# Swap by swap: a minibinder for a 4'-phosphopantetheinyl transferase

The target is a 4'-phosphopantetheinyl transferase superfamily protein from Erysipelotrichaceae.

Target sequence: MRDFAIRWFGHGPEASYAALAPCFQQRVNRYTHPQARQQSIEAYTLLQTLLTRHAIPLQPLRLLPSGKWTMGPWFVSLTHCATGAAALISTRNDSIDMEPVRPLSWKRVEKTLSAAERHALANSSRPEAAFMTFWTRKEAYIKQKSEAGDVSYRAIDTLAWAGRATSWESHGTIVTVLEEIETCDA

Starting binder: MKITFPLEFKGKDVIVDIDKDILEAISKEKGVIILATVEGDNLVVYDITKKDVKLKEFDLKELLK

A model of the two together, with the target as the first chain:
């Protein structure tokens, strides 16, 4: 089983801190910047919605030694940005990432993309969306692997496991959902 | 199984479900990175590794019936 929920900002009332379970309130309280804090409230609210939808009992979030987030037997992935928030729950170590499409920075492209990925970008008529597609796929991968120390984004070969990810564009934002990448797939 | 796409279509937030087998068939070609985006009345699936080749179009009016 895998399910996710997204909220796009700009419509309706903001999610309420007071409606969060106490354990999620504690995690939200780690944010000091008001915008990041509100985005986190939205993400945890979506997680609560998923728990209710699937009749999953609330349990503390736990960071495993591998760096994976869990709630009991369930893997959890949260993401948020200026345009929205998302939560994912799964029986597998799936992940979700979202980022607004932004103007290209060639310095960032060079640091982030492999030669093959840069070639694809150079041939795209929508290079900003293409870059963010590669970026969100690499970020979703990192969330699964939670390795200690720095990981070279350029070394993450999105082409090797391209069929494990689904990416789409909405509200000026790229969203990527990535199925668990086994070590032999990487 | 269906893959869920929460999208904006004609100013409204909608949920579009696409058969996973269709998306897998498209994305199992080696070296293909797909991106789905709304264009007009269609959800268009692009291969962003090959000059934005359109791999598939889904009529959103039909999918949202």
């Amino acid at each position: 089983m895998r399910d996710f929920a997204i909220r796009w900002f700009g419509h309706g009332p903001e999610a309420s801190y007071a409606a969060l379970a106490p354990c999620f309130q504690q995690r939200v309280n780690r944010y000091t910047h008001p915008q990041a804090r509100q985005q986190s409230i939205e993400a945890y609210t979506l997680l609560q919605t998923l728990l209710t939808r699937h009749a999953i009992p609330l349990q503390p979030l736990r960071l495993l030694p591998s760096g994976k987030w869990t709630m009991g037997p369930w893997f959890v992935s949260l993401t948020h940005c200026a345009t929205g928030a998302a939560a994912l729950i799964s029986t597998r170590n799936d992940s979700i990432d979202m980022e607004p499409v932004r103007p290209l920075s060639w310095k960032r492209v060079e640091k982030t993309l492999s030669a093959a990925e840069r070639h694809a970008l150079a041939n795209s008529s929508r290079p900003e969306a293409a870059f963010m597609t590669f970026w969100t796929r690499k970020e979703a991968y990192i969330k699964q692997k939670s390795e200690a120390g720095d990981v070279s984004y350029r070394a993450i070969d999105t082409l090797a496991w391209a069929g494990r990810a689904t990416s789409w564009e909405s509200h000026g934002t790229i969203v990527t959902v990535l199925e668990e990448i086994e070590t032999c797939d990487a | 199984m269906k893959i869920t796409f929460p999208l904006e279509f004609k100013g409204k937030d909608v949920i579009v479900d696409i058969d996973k087998d269709i998306l897998e068939a498209i994305s199992k070609e080696k070296g293909v990175i797909i991106l789905a985006t709304v264009e007009g009345d269609n959800l268009v699936v692009y291969d962003i590794t090959k000059k934005d080749v359109k791999l598939k179009e889904f009529d959103l009016k039909e999918l949202l019936k």

Every structure and every effect on binding described here is a computer prediction, not a measurement.

Round 1. The starting binder, our first baseline, takes two swaps: Pro6 to Glu and Ile33 to Asp. Pro6, in the first strand, rests against the target's Phe4, Ile6 and Trp168, while the loop residue Ile33 meets its Arg137, Thr158, Leu159 and Ala162. The variant scores far below the baseline, and no reliable placement on the target emerges. Putting charges into largely nonpolar contacts is probably costly, though either swap could be responsible.

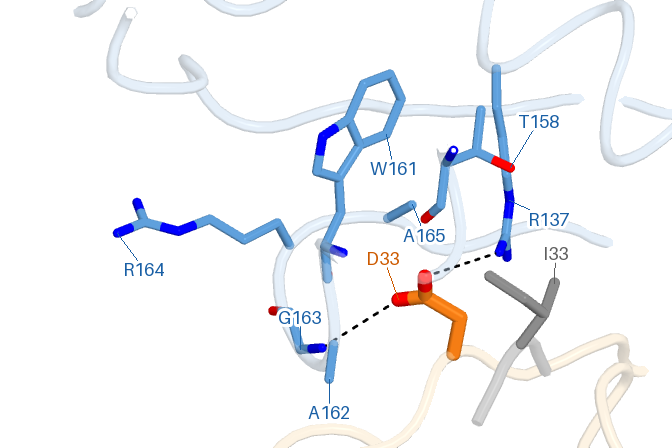
Ile33 to Asp, with the old side chain in gray, the new one in orange and target residues, including Arg137, Thr158 and Ala162, in blue. Here and below, any dashes link polar atoms that lie close in one sampled model; the text counts only contacts that most of the models share.

Round 2. Thr49 to Val changes a binder loop residue that lies against the target's Ala120. This scores far below the baseline, leaving the binding mode uncertain. Valine is about the size of threonine, so the lost hydroxyl may matter, but the contact with alanine doesn't explain why.

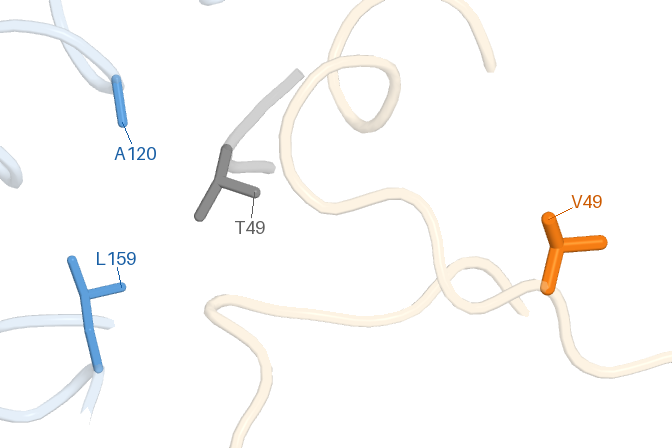
Thr49 to Val, overlaid on the earlier design's pose near the target's Ala120 and Leu159.

Round 3. In the binder's first helix, Ser27 to Leu replaces a residue that only grazes the target's Gly163. The result scores above the baseline and takes its place. Leu27 settles against Gly163, and the binder's Thr4 picks up a contact with the target's Phe4. Glycine leaves its backbone exposed, and a longer nonpolar side chain plausibly covers that surface better.

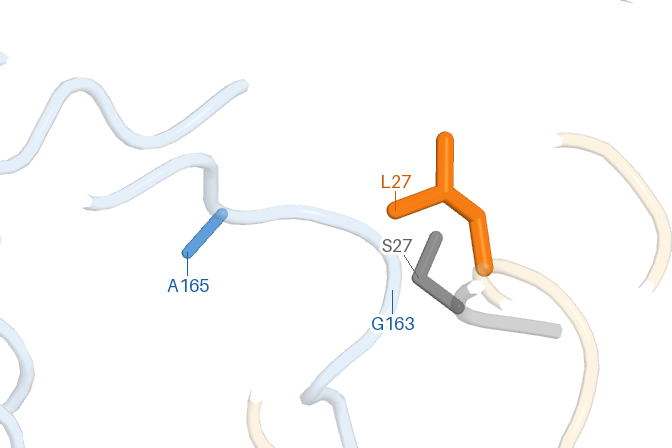
Ser27 to Leu beside the target's Gly163 and Ala165.

Round 4. Ile33 to His alters the binder loop where it now touches the target's Phe134, Arg137, Thr158, Leu159 and Ala162. Histidine scores far below the baseline. It stays against Leu159 and Ala162 and hydrogen-bonds to the Leu159 backbone, but loses the other contacts. Elsewhere, the binder's Ile48 leaves the target's Ala130, while its Asp52 adds a backbone hydrogen bond with the target's Ser125. A flat, polar ring seems to fit this patch less well than a branched hydrocarbon.

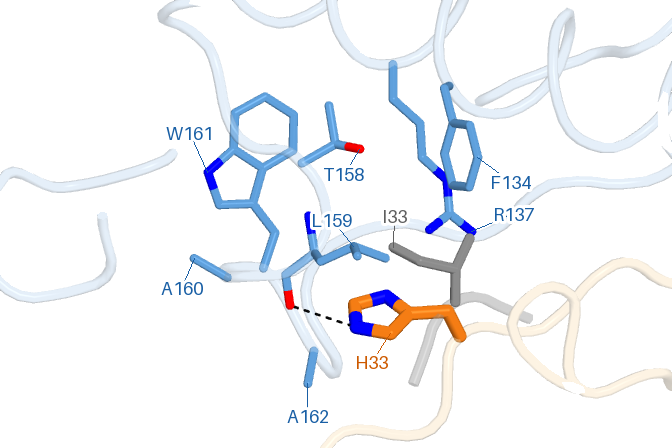
Ile33 to His among target residues including Phe134, Arg137, Leu159 and Ala162.

Round 5. The binder's third strand takes Thr37 to Ile, at a residue that hydrogen-bonds to the target's Glu169. The design scores far below the baseline and has no dependable docked position. Isoleucine's side chain cannot donate a hydrogen bond, so it likely leaves the carboxylate facing a greasy group.

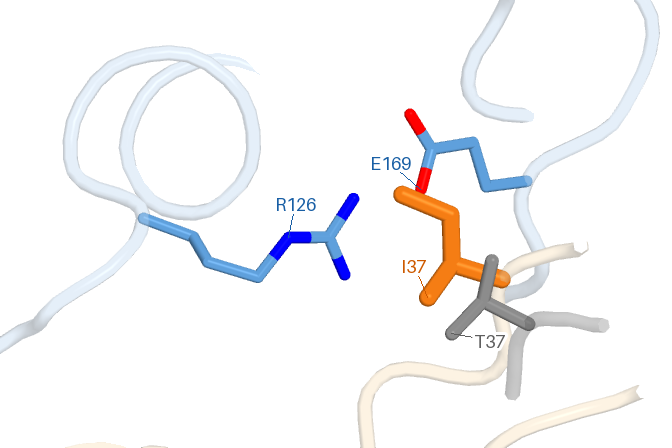
Thr37 to Ile, superimposed on the earlier pose with the target's Arg126 and Glu169.

Round 6. Next door comes Ala36 to Val. This binder residue pairs its backbone with those of the target's Ser167 and Glu169 and leans on Trp168. Scoring above the baseline, the swap is carried forward alongside Leu27. The partners are unchanged, so the gain may reflect valine's preference for strands or a snugger fit against the tryptophan ring.

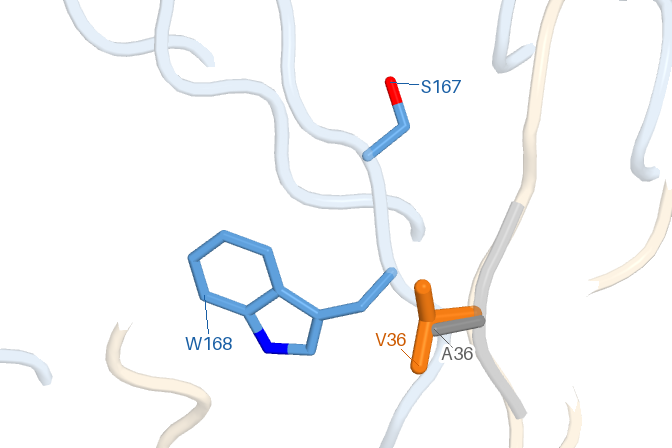
Ala36 to Val next to the target's Ser167 and Trp168.

Round 7. Asp13 to Tyr, in the binder's second strand, replaces a hydrogen-bond partner of the target's His171. It scores below the baseline. The tyrosine lies against the target's Trp8 instead, and that aromatic contact apparently fails to repay the lost polar one.

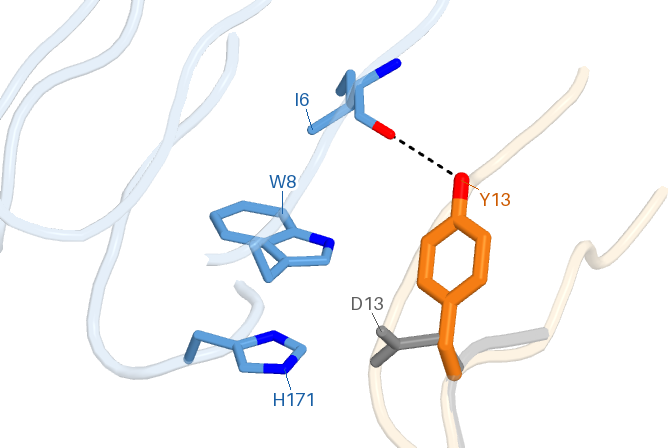
Asp13 to Tyr with the target's Ile6, Trp8 and His171.

Round 8. Leu35 to Ala shortens a side chain in the binder's third strand that nestles among the target's Ser167, Trp168 and Ile174. The trimmed design scores far below the baseline, with no trustworthy model of the complex. A lone methyl group is probably too small to fill the space leucine occupies.

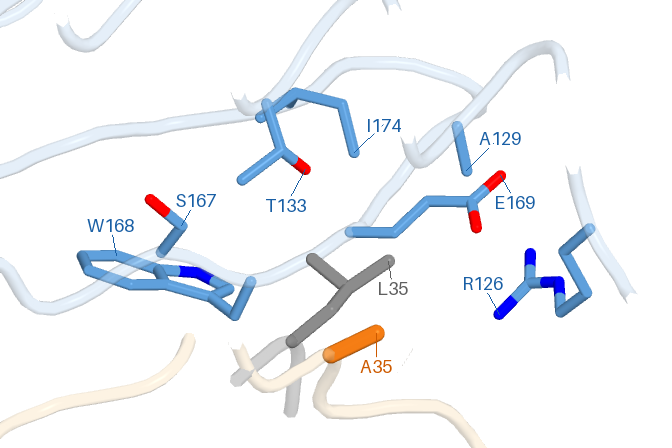
Leu35 to Ala amid target residues including Ser167, Trp168 and Ile174.

Round 9. Two binder swaps arrive together, Phe5 to Ile and Val36 to Ala. Phe5, in the first strand, touches the target's Thr166 and Trp168, and Val36 also meets Trp168. The pair scores below the baseline. Ile5 keeps only Trp168, while Ala36 retains the backbone pairing. The binder's Ile3 and Leu7 now reach Thr166 and Trp168 respectively, and its Ile33 loses the target's Ala162. Undoing round 6 probably contributes, so the effect of Ile5 alone is unknown.

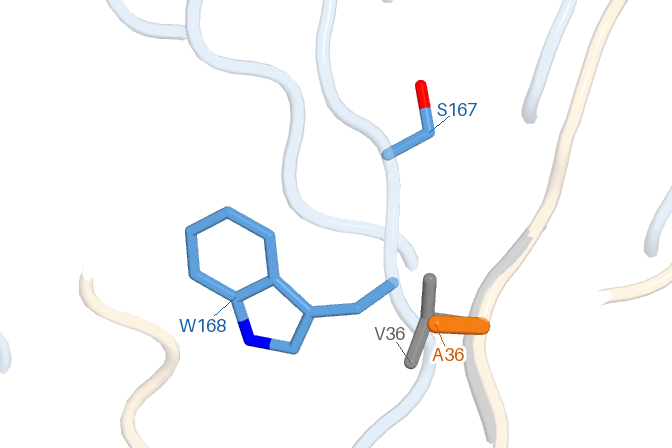
Val36 to Ala beside the target's Ser167 and Trp168.

Round 10. The binder gets Glu8 to Pro in its first strand and Ile48 to Arg in a loop. Glu8 makes a backbone hydrogen bond with the target's Ser170 and touches His171, while Ile48 sits on a target helix at Ala130, Thr133 and Phe134. Together the swaps score far below the baseline, and the binder's position becomes unclear. Proline may disrupt the strand's hydrogen bonding, and arginine may suit the mostly nonpolar helix face poorly, but the two effects can't be separated.

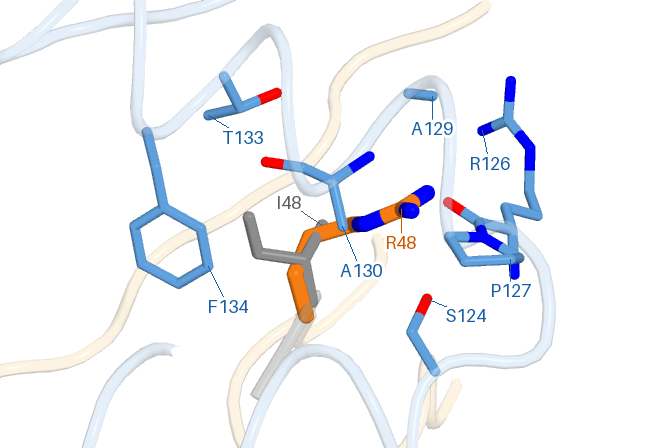
Ile48 to Arg, laid over the earlier pose near the target's Ala130, Thr133 and Phe134.

Round 11. Gly31 to Leu adds a side chain where a binder loop just brushes the target's Leu159. This variant scores far below the baseline and yields no convincing complex. The loop may need a backbone shape that glycine adopts easily, or there may be no room for leucine.

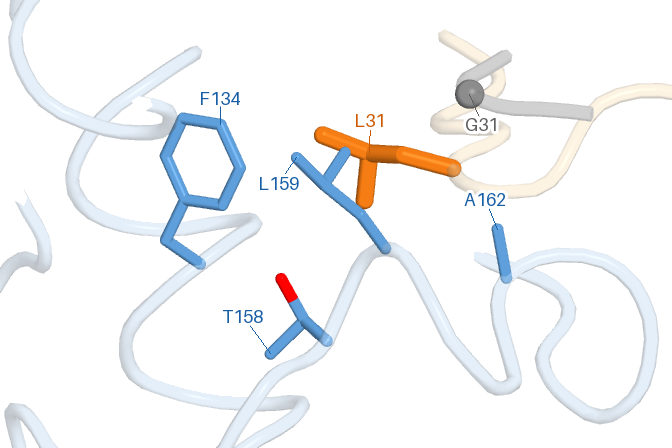
Gly31 to Leu, placed on the earlier pose with the target's Phe134, Thr158, Leu159 and Ala162.

Round 12. Val36 to Ile adds one carbon to the binder side chain lying on the target's Trp168. Isoleucine scores below the baseline. Its own contacts match valine's, but the salt bridge between the binder's Lys20 and the target's Glu179 disappears. The extra bulk may nudge the binder, which would make valine a happy medium between alanine and isoleucine.

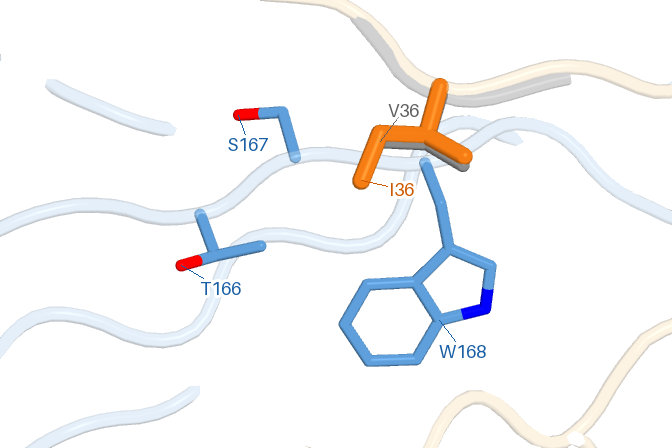
Val36 to Ile alongside the target's Thr166, Ser167 and Trp168.

Round 13. Leu35 to Asn puts a polar side chain of roughly similar shape where the binder meets the target's Ser167, Trp168 and Ile174. The outcome is a score far below the baseline, with no well-defined bound arrangement. Taken with round 8, this suggests the site needs both bulk and nonpolar character.

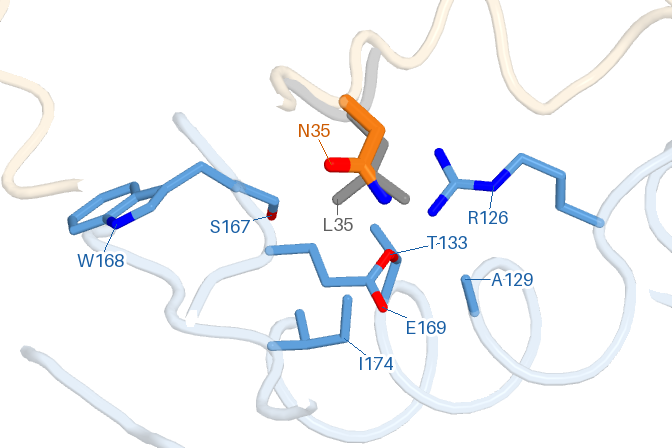
Leu35 to Asn among target residues including Ser167, Trp168 and Ile174.

Round 14. Ile33 to Val is paired with Val53 to Gln. The binder's Ile33 lies on the target patch around Phe134, Arg137 and Leu159, whereas its Val53, in the fifth strand, has no consistent target contact. The combination scores above the baseline, and both swaps are kept. Val33 holds those partners but gives up Thr158 and Ala162, and Gln53 gains none, so the contacts don't explain the improvement. Valine may sit more comfortably, or glutamine may benefit the binder's own fold, but neither is tested alone.

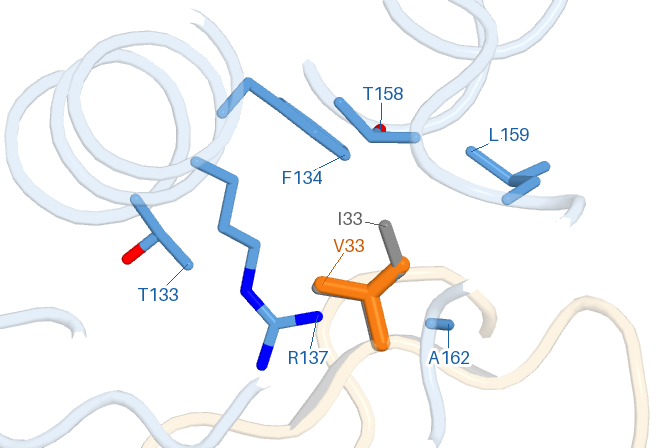
Ile33 to Val with target residues including Phe134, Arg137 and Leu159.

Round 15. Lys61 to Glu reverses a charge in the binder's second helix, at a position with no lasting target contact. It scores about level with the baseline and is not adopted. Glu61 also stays clear of the target, which is probably why little changes.

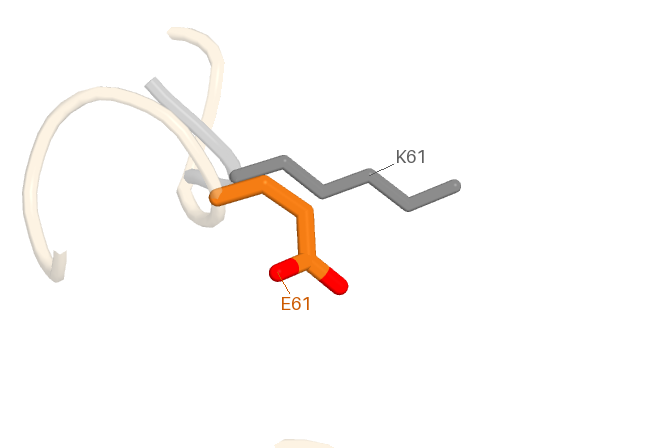
Lys61 to Glu, with no target residue near enough to draw.

The best design is the one from round 14, carrying Ser27 to Leu, Ile33 to Val, Ala36 to Val and Val53 to Gln. It scores far above the starting binder, and its interface is predicted with confidence.

Final binder: MKITFPLEFKGKDVIVDIDKDILEAILKEKGVVILVTVEGDNLVVYDITKKDQKLKEFDLKELLK

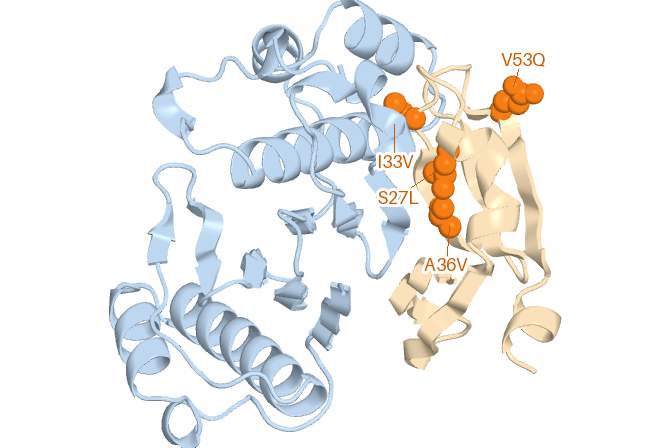
The final complex, with the target in pale blue, the binder in pale orange and side chains that differ from the start as orange spheres.

So what does this target want? The predictions favor a binder whose first and third strands make backbone hydrogen bonds along the target's Ser167 to Ser170 and surround its Trp168 with nonpolar side chains: the binder's Phe5, Pro6, Leu35 and Val36. Binder position 35 appears to need a sizeable hydrophobic residue, and valine is the best of those tried at 36.

Around that core, the models favor aliphatic binder residues: Val33 on the target's Phe134, Arg137 and Leu159, Ile48 on its Ala130, Thr133 and Phe134, and Leu27 over its Gly163. They also favor keeping the binder's polar Thr37 and Asp13, which pair with the target's Glu169 and His171 respectively. The evidence for binder positions 5, 6, 8, 48 and 53 is less direct, because they change only in double swaps.

For predicted binding, avoid shrinking the binder's Leu35, putting polar residues at its positions 33 or 35, or trading its hydrogen bonds for nonpolar bulk. Its Gly31 and Thr49 are also best left alone: neither starts with much target contact, yet the one swap tried at each is very costly.